Scientist: The target is glutaredoxin from Clostridiaceae.

Target sequence: MKEVKFYCWTWCPYCIRAKELLTQKNIAFDEIVIDHDQKAMENLTAVSGSDSVPQIFVDGDYIGGCDELYQLEKDGKFDEIFRS

Starting minibinder: PFMEKYGKYMSEEEYEIFMDRAYKRLGKGMSKEEFRRRGERVMEKYFEEHPDEKADWQKIGEEFEEYFENQ

The two are predicted to dock like this:
């Protein structure tokens, strides 16, 4: 079972869109809403190199944000990353 | 109409994703068309106060909450 963490802001359209894909694909994930949490955002940027949301981690590995998630699906690599 | 004037602040995709989510959370008891009309007025005011800035969707979402929850 893969551990999936999804860091997001409530009203970010790309967070909303990325969450819809994870839900549509039946991926269990831990949704971590970090609205107004500057320290959490700084910690994430230090790990991922990204200062935007969403930030998606699988088993502690940074996968990317919304565009990267949809690119994985388009390339047929989604199941490889998120399942098994 | 709205996107012709304000599309420099956001993509059409951003607008549609945001507005659909906002309607589901805040538009109870209101038609989709009326919700969008009122929501566009809230966004117009936001962009008039923040010229030359891309949409800050978290702030816009909070403006929507304030407006629609006080109806």
């Amino acid at each position: 079972m893969k551990e999936v963490k999804f860091y997001c802001w409530t009203w970010c359209p790309y967070c909303i869109r990325a969450k819809e894909l994870l839900t549509q694909k039946n991926i269990a994930f831990d949704e971590i809403v970090i609205d107004h949490d500057q320290k959490a955002m700084e910690n994430l940027t230090a790990v991922s190199g990204s200062d935007s949301v969403p930030q998606i981690f699988v088993d502690g590995d940074y996968i990317g944000g919304c565009d990267e998630l949809y690119q994985l699906e388009k390339d047929g690599k989604f199941d490889e990353i998120f399942r098994s | 109409p709205f996107m012709e004037k304000y599309g420099k602040y956001m993509s059409e995709e951003e607008y549609e994703i945001f507005m659909d989510r906002a309607y589901k959370r805040l538009g109870k008891g209101m038609s989709k068309e009326e919700f969008r009309r009122r929501g566009e007025r809230v966004m117009e005011k936001y962009f008039e106060e923040h010229p030359d800035e891309k949409a800050d969707w978290q702030k816009i979402g909070e403006e929507f909450e304030e407006y629609f929850e006080n109806q």

Colleague: All structures and effects on binding here are computed predictions, not measurements.

Scientist: The first step is Glu13→Arg/Glu14→Pro/Ile17→Pro/Glu65→Asp. The binder's Glu13 forms a salt bridge with target Arg17, Glu14 touches target Pro13 and Tyr14, Ile17 rests against target Pro13, Ile16 and Arg17, and Glu65 hydrogen-bonds to target Trp11. What happens?

Colleague: Predicted binding is far weaker, with no reliable placement on the target. The prolines probably disrupt binder helix 2, and the new arginine may repel target Arg17. The starting design remains our template, the best so far.

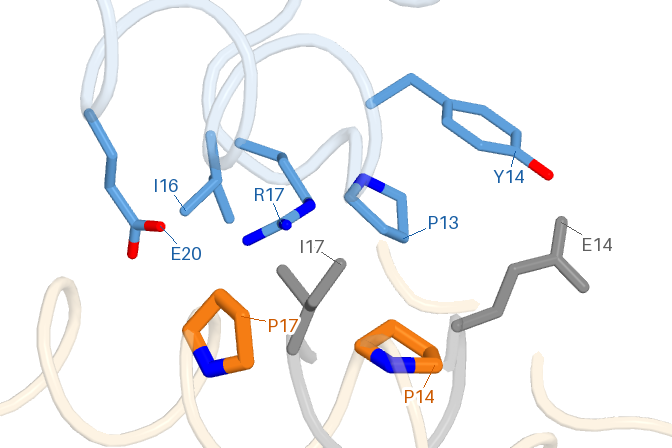
Ile17→Pro/Glu14→Pro, with old side chains gray, new ones orange, and target Pro13, Tyr14, Ile16 and Arg17 blue. These views use one predicted model apiece and draw its polar contacts as dashes; the discussion ignores those that don't recur across predictions.

Scientist: What about Ile17→Lys/Phe18→Thr/Ala22→Val/Glu65→Trp? Apart from Ile17, these binder residues all contact target Trp11.

Colleague: They are predicted to impair binding greatly, leaving the pose uncertain. Adding charge at a nonpolar contact and reshaping the surroundings of target Trp11 could both contribute.

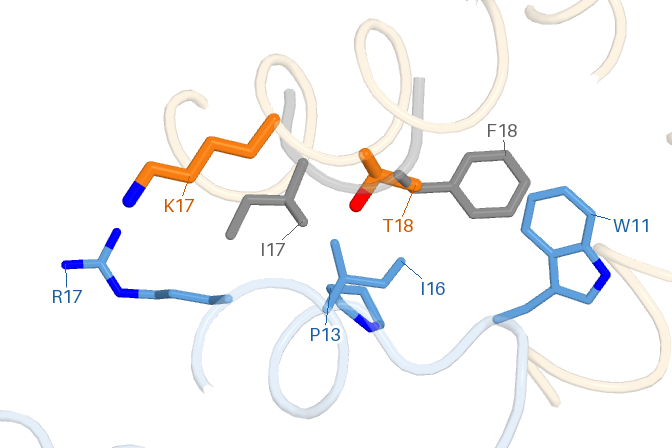
Ile17→Lys/Phe18→Thr overlaid on the template's pose, with target Trp11, Pro13, Ile16 and Arg17.

Scientist: And Lys54→Pro, in a binder loop with no lasting target contact?

Colleague: Predicted binding is essentially unchanged, so the template stays. Proline makes no steady contact either.

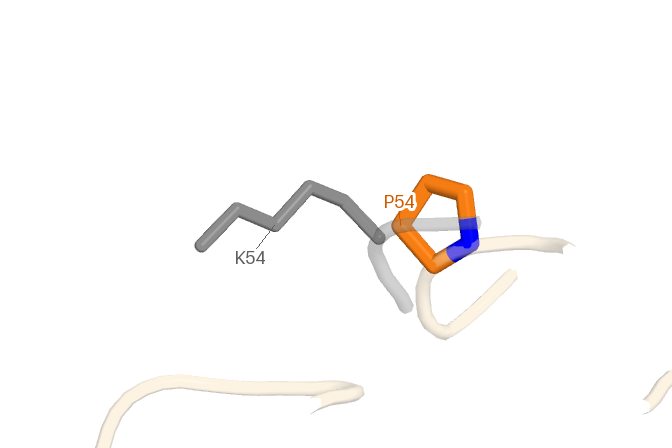
Lys54→Pro, with no target residue close enough to draw.

Scientist: Next is Arg25→Ile/Gly39→Ala. Arg25 lies against target Trp11, while Gly39, in binder helix 3, has no stable contact.

Colleague: This is an equivalent predicted binder and is not carried forward. Isoleucine still meets target Trp11, suggesting that nonpolar packing can stand in for arginine here.

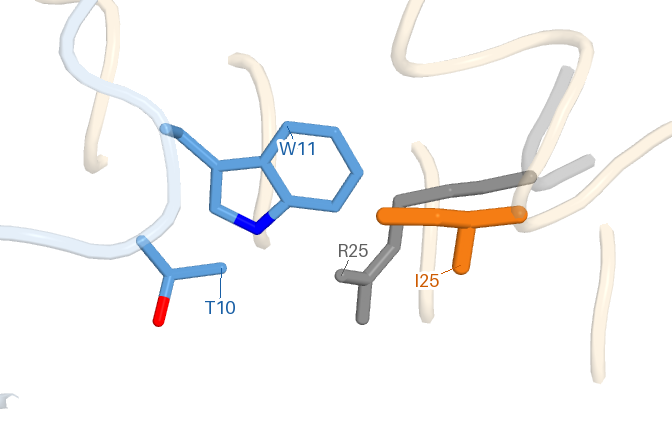
Arg25→Ile beside target Thr10 and Trp11.

Scientist: How does Ser11→Thr/Arg21→Tyr fare? The binder's loop residue Ser11 grazes target Tyr14, and Arg21 in helix 2 touches target Trp11 and Ile16.

Colleague: The pair is predicted to improve binding and gives us a new template. Both positions keep their partners. A rigid aromatic ring may fit that nonpolar surface better than flexible arginine, though neither edit is tested alone.

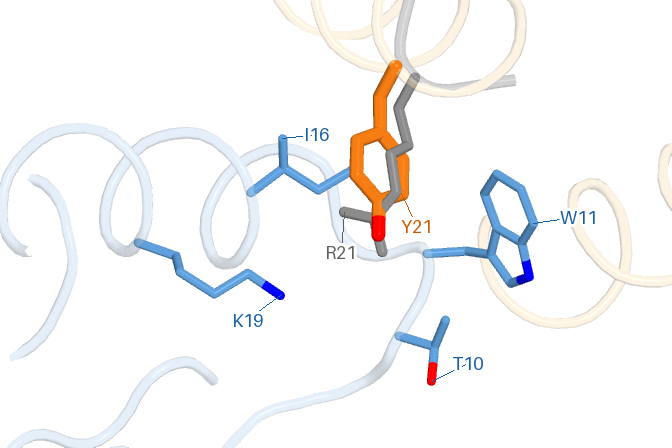
Arg21→Tyr among target Thr10, Trp11, Ile16 and Lys19.

Scientist: Then Ile17→Leu/Trp57→Val? Ile17 spans target Pro13, Ile16 and Arg17, and Trp57 reaches that same proline from binder helix 4.

Colleague: That makes a far poorer predicted binder. Leucine keeps target Pro13 and Arg17 but misses Ile16. Valine still touches the proline, and binder Gln58 shifts from target Asp35 toward Trp9 and Cys12. Altered branching and the loss of a large ring probably loosen the fit.

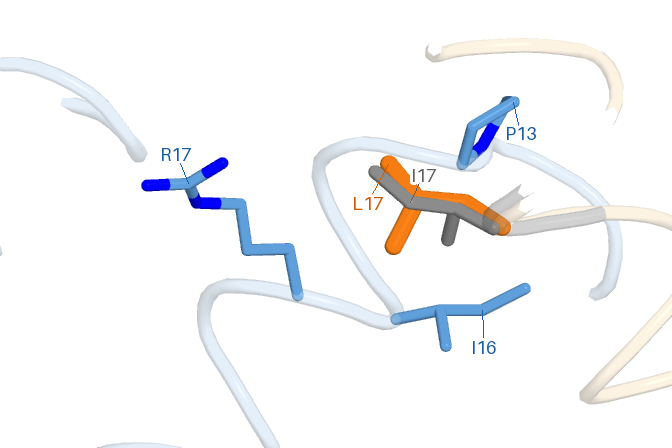
Ile17→Leu facing target Pro13, Ile16 and Arg17.

Scientist: Consider Glu14→His/Phe18→Leu/Ala22→Leu/Gly61→Arg. Glu14 contacts target Pro13 and Tyr14. Phe18 and Ala22 sit against target Trp11, which Gly61 only brushes.

Colleague: Predicted binding is much weaker, and no dependable pose emerges. Larger side chains at binder positions 22 and 61 may crowd the space that target Trp11 needs.

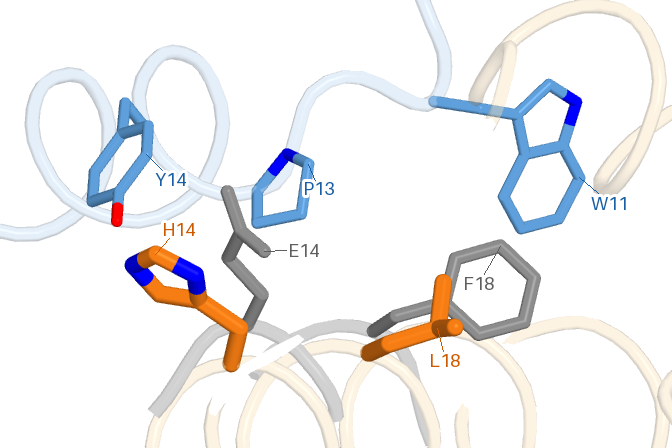
Glu14→His/Phe18→Leu superimposed on the template's pose, with target Trp11, Pro13 and Tyr14.

Scientist: What does Glu13→Tyr do alone? The glutamate pairs with target Arg17.

Colleague: It makes little difference to predicted binding, so glutamate stays. Tyrosine lies against target Tyr14 and Arg17 and hydrogen-bonds to the latter, perhaps compensating for the lost salt bridge.

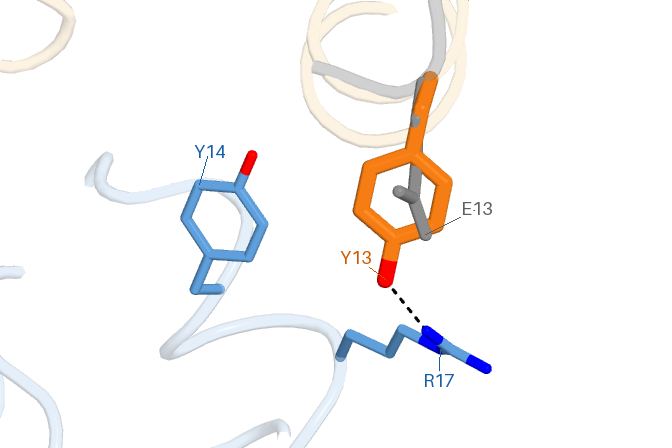
Glu13→Tyr next to target Tyr14 and Arg17.

Scientist: And Ile17→Phe, at the patch formed by target Pro13, Ile16 and Arg17?

Colleague: This edit is predicted to impair binding. Like leucine, phenylalanine loses target Ile16, while binder Gln58 trades packing against target Asp35 for Trp9. The patch seems to favor isoleucine's shape, beyond simple hydrophobicity.

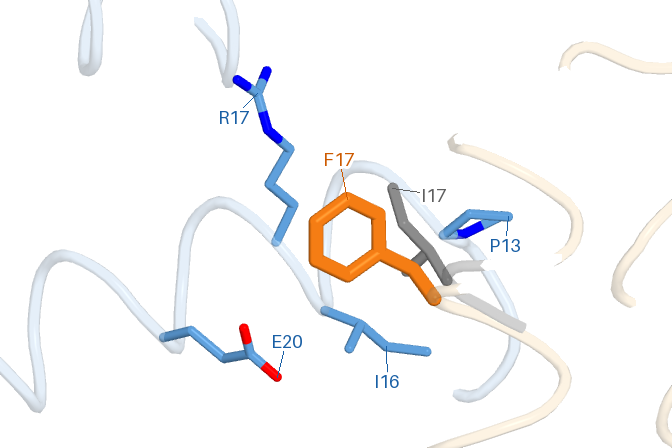
Ile17→Phe with target Pro13, Ile16, Arg17 and Glu20.

Scientist: The next step is Leu26→Phe/Gly61→Ala. In the template, both residues only skim target Trp11.

Colleague: Predicted binding is weaker. Both replacements, and binder Trp57, now press against target Trp11. However, binder Ala22 loses it, and Gln58 loses its hydrogen bond to that residue's backbone. The added bulk seems to displace useful contacts.

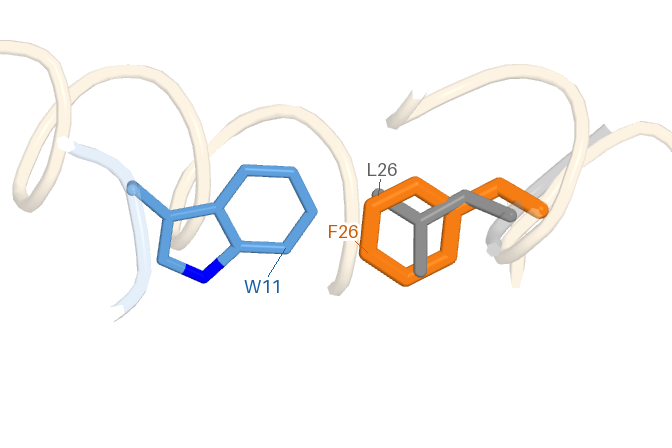
Leu26→Phe beside target Trp11.

Scientist: What of Glu13→Ile/Ile17→Leu/Arg25→Glu/Glu62→Asp? Glu13 and Ile17 meet the target helix bearing Arg17, Arg25 touches target Trp11, and Glu62 hydrogen-bonds to target His36.

Colleague: The result is a much poorer predicted binder, without a trustworthy pose. Removing the salt bridge and reshaping position 17 are plausible causes, but the edits cannot be separated.

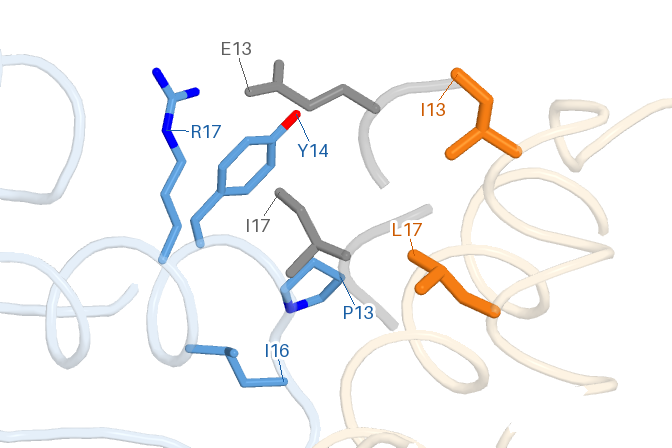
Ile17→Leu/Glu13→Ile laid over the template's pose, with target Pro13, Tyr14, Ile16 and Arg17.

Scientist: How about Ala22→Met/Arg25→Phe, where both original residues contact target Trp11?

Colleague: Together they are predicted to impair binding severely. Methionine still touches that tryptophan, but phenylalanine finds no steady partner, and binder Glu65 loses its hydrogen bond. As with valine and leucine earlier, position 22 may lack room, although it never changes alone.

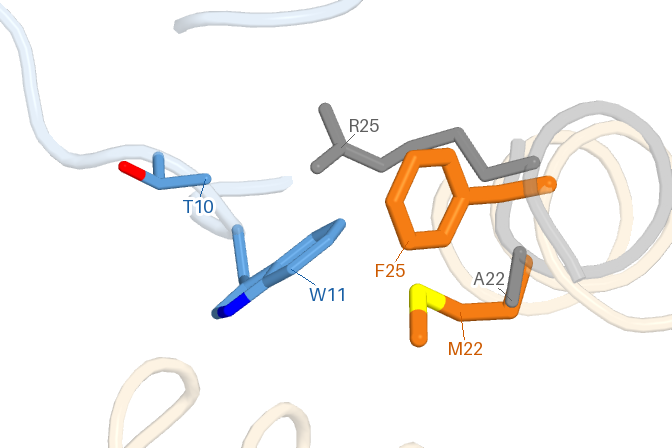
Ala22→Met/Arg25→Phe near target Thr10 and Trp11.

Scientist: Now Lys54→Pro comes up on the template carrying Thr11 and Tyr21. The lysine still has no lasting target contact.

Colleague: Predicted binding is stronger, and the edit joins the template. Proline itself stays off the interface, but binder Gln58 gains packing with target Trp9 and a hydrogen bond to the backbone of target Cys12, giving up packing with Asp35. A stiffer loop might reposition binder helix 4, though why it helps only on this template is unclear.

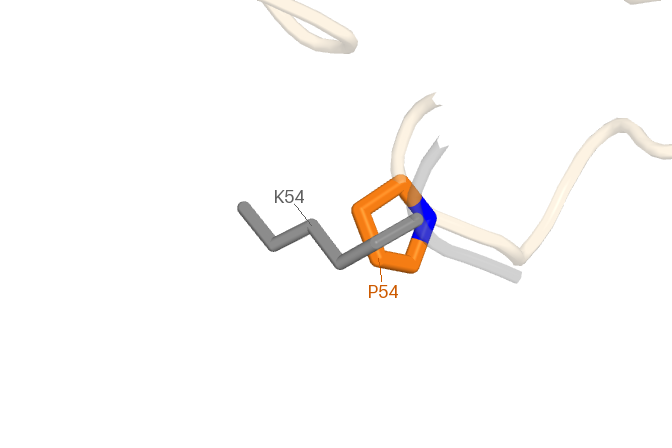
The binder's Lys54→Pro edit, with no target residue within drawing range.

Scientist: What follows from Pro1→Ser/Tyr21→Glu/Glu49→Gln/Lys59→Ala? Only Tyr21 steadily contacts the target, at Trp11 and Ile16.

Colleague: This is a better predicted binder and becomes the template. Glu21 keeps only target Ile16, binder Glu13 adds packing against target Arg17, and Gln58 loses its newly gained contacts. Like charges also draw close: binder Arg25 to target Lys19, and binder Glu62 to target Asp35. These contacts don't explain the gain, and no single edit can take credit.

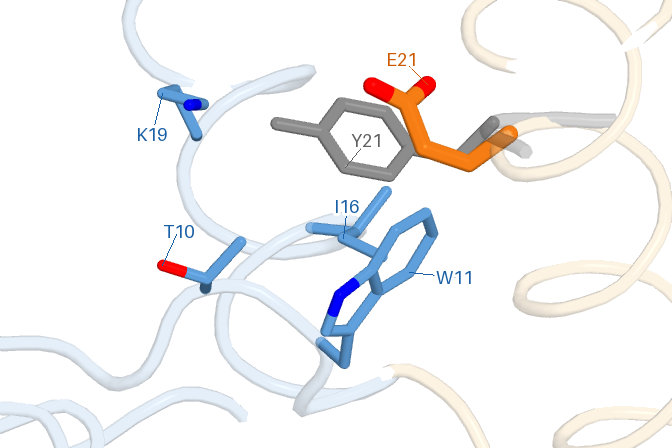
Tyr21→Glu among target Thr10, Trp11, Ile16 and Lys19.

Scientist: Take Glu13→Asp/Arg25→Lys/Leu26→His/Glu62→His. Glu13 pairs with target Arg17, and Glu62 with target His36. Arg25 and Leu26 touch target Trp11, and Arg25 also hydrogen-bonds to the backbone of target Thr10.

Colleague: Here predicted binding is weaker. Binder positions 13 and 62 disengage, and Lys25 and His26 keep target Trp11, but without the bond to Thr10. Binder Gln58 and Glu65 also lose packing against that tryptophan. These losses apparently outweigh the gains, including a salt bridge from binder Lys24 to target Glu20.

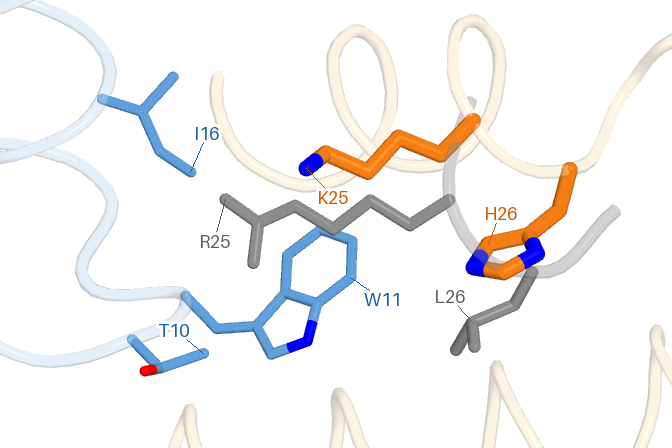
Arg25→Lys/Leu26→His with target Thr10, Trp11 and Ile16.

Scientist: And Glu21→Val/Glu65→Met? Glu21 touches target Ile16, while Glu65 both rests against and hydrogen-bonds to target Trp11.

Colleague: The pair is predicted to impair binding sharply. Valine reaches target Trp11 and Ile16, methionine keeps the packing without the hydrogen bond, and binder Ala22 loses contact. The missing bond is a likely contributor, though valine may share the blame.

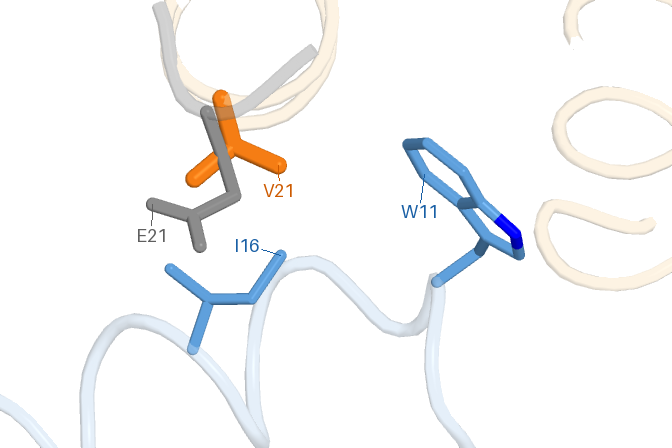
Glu21→Val facing target Trp11 and Ile16.

Scientist: Which design is best overall?

Colleague: The template carrying Pro1→Ser/Ser11→Thr/Arg21→Glu/Glu49→Gln/Lys54→Pro/Lys59→Ala. Its predicted binding is far stronger than the starting design's, with a confidently modelled interface.

Final sequence: SFMEKYGKYMTEEEYEIFMDEAYKRLGKGMSKEEFRRRGERVMEKYFEQHPDEPADWQAIGEEFEEYFENQ

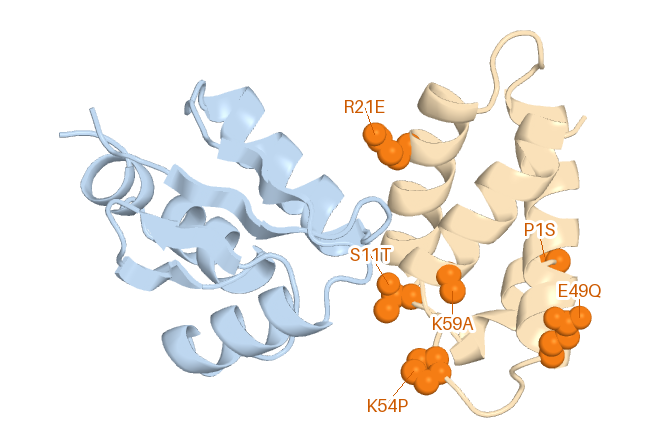
The final complex, with the target pale blue, the binder pale orange, and side chains that differ from the start as orange spheres.

Scientist: So what does this target want from a binder?

Colleague: The predictions favor a snug enclosure for target Trp11, built from the binder's aromatic Phe18, small Ala22, long Arg25 and nonpolar Leu26, with Glu65 supplying a hydrogen bond. Against the target helix bearing Pro13, Ile16 and Arg17, they favor isoleucine at binder position 17, supported by bulky Trp57 and by glutamate or tyrosine at 13. Polar binder residues complete the interface: Glu14 bonds to target Tyr14, Gln58 to target Asp35 and the backbone of Thr10 and Trp11, and Glu62 to target His36.

The better predicted binders carry tyrosine or glutamate at 21, and proline at 54 helps depending on context. The predictions argue against prolines within helix 2, extra bulk at 22 or 61, and losing Glu65's hydrogen bond, though these warnings rest on combined edits.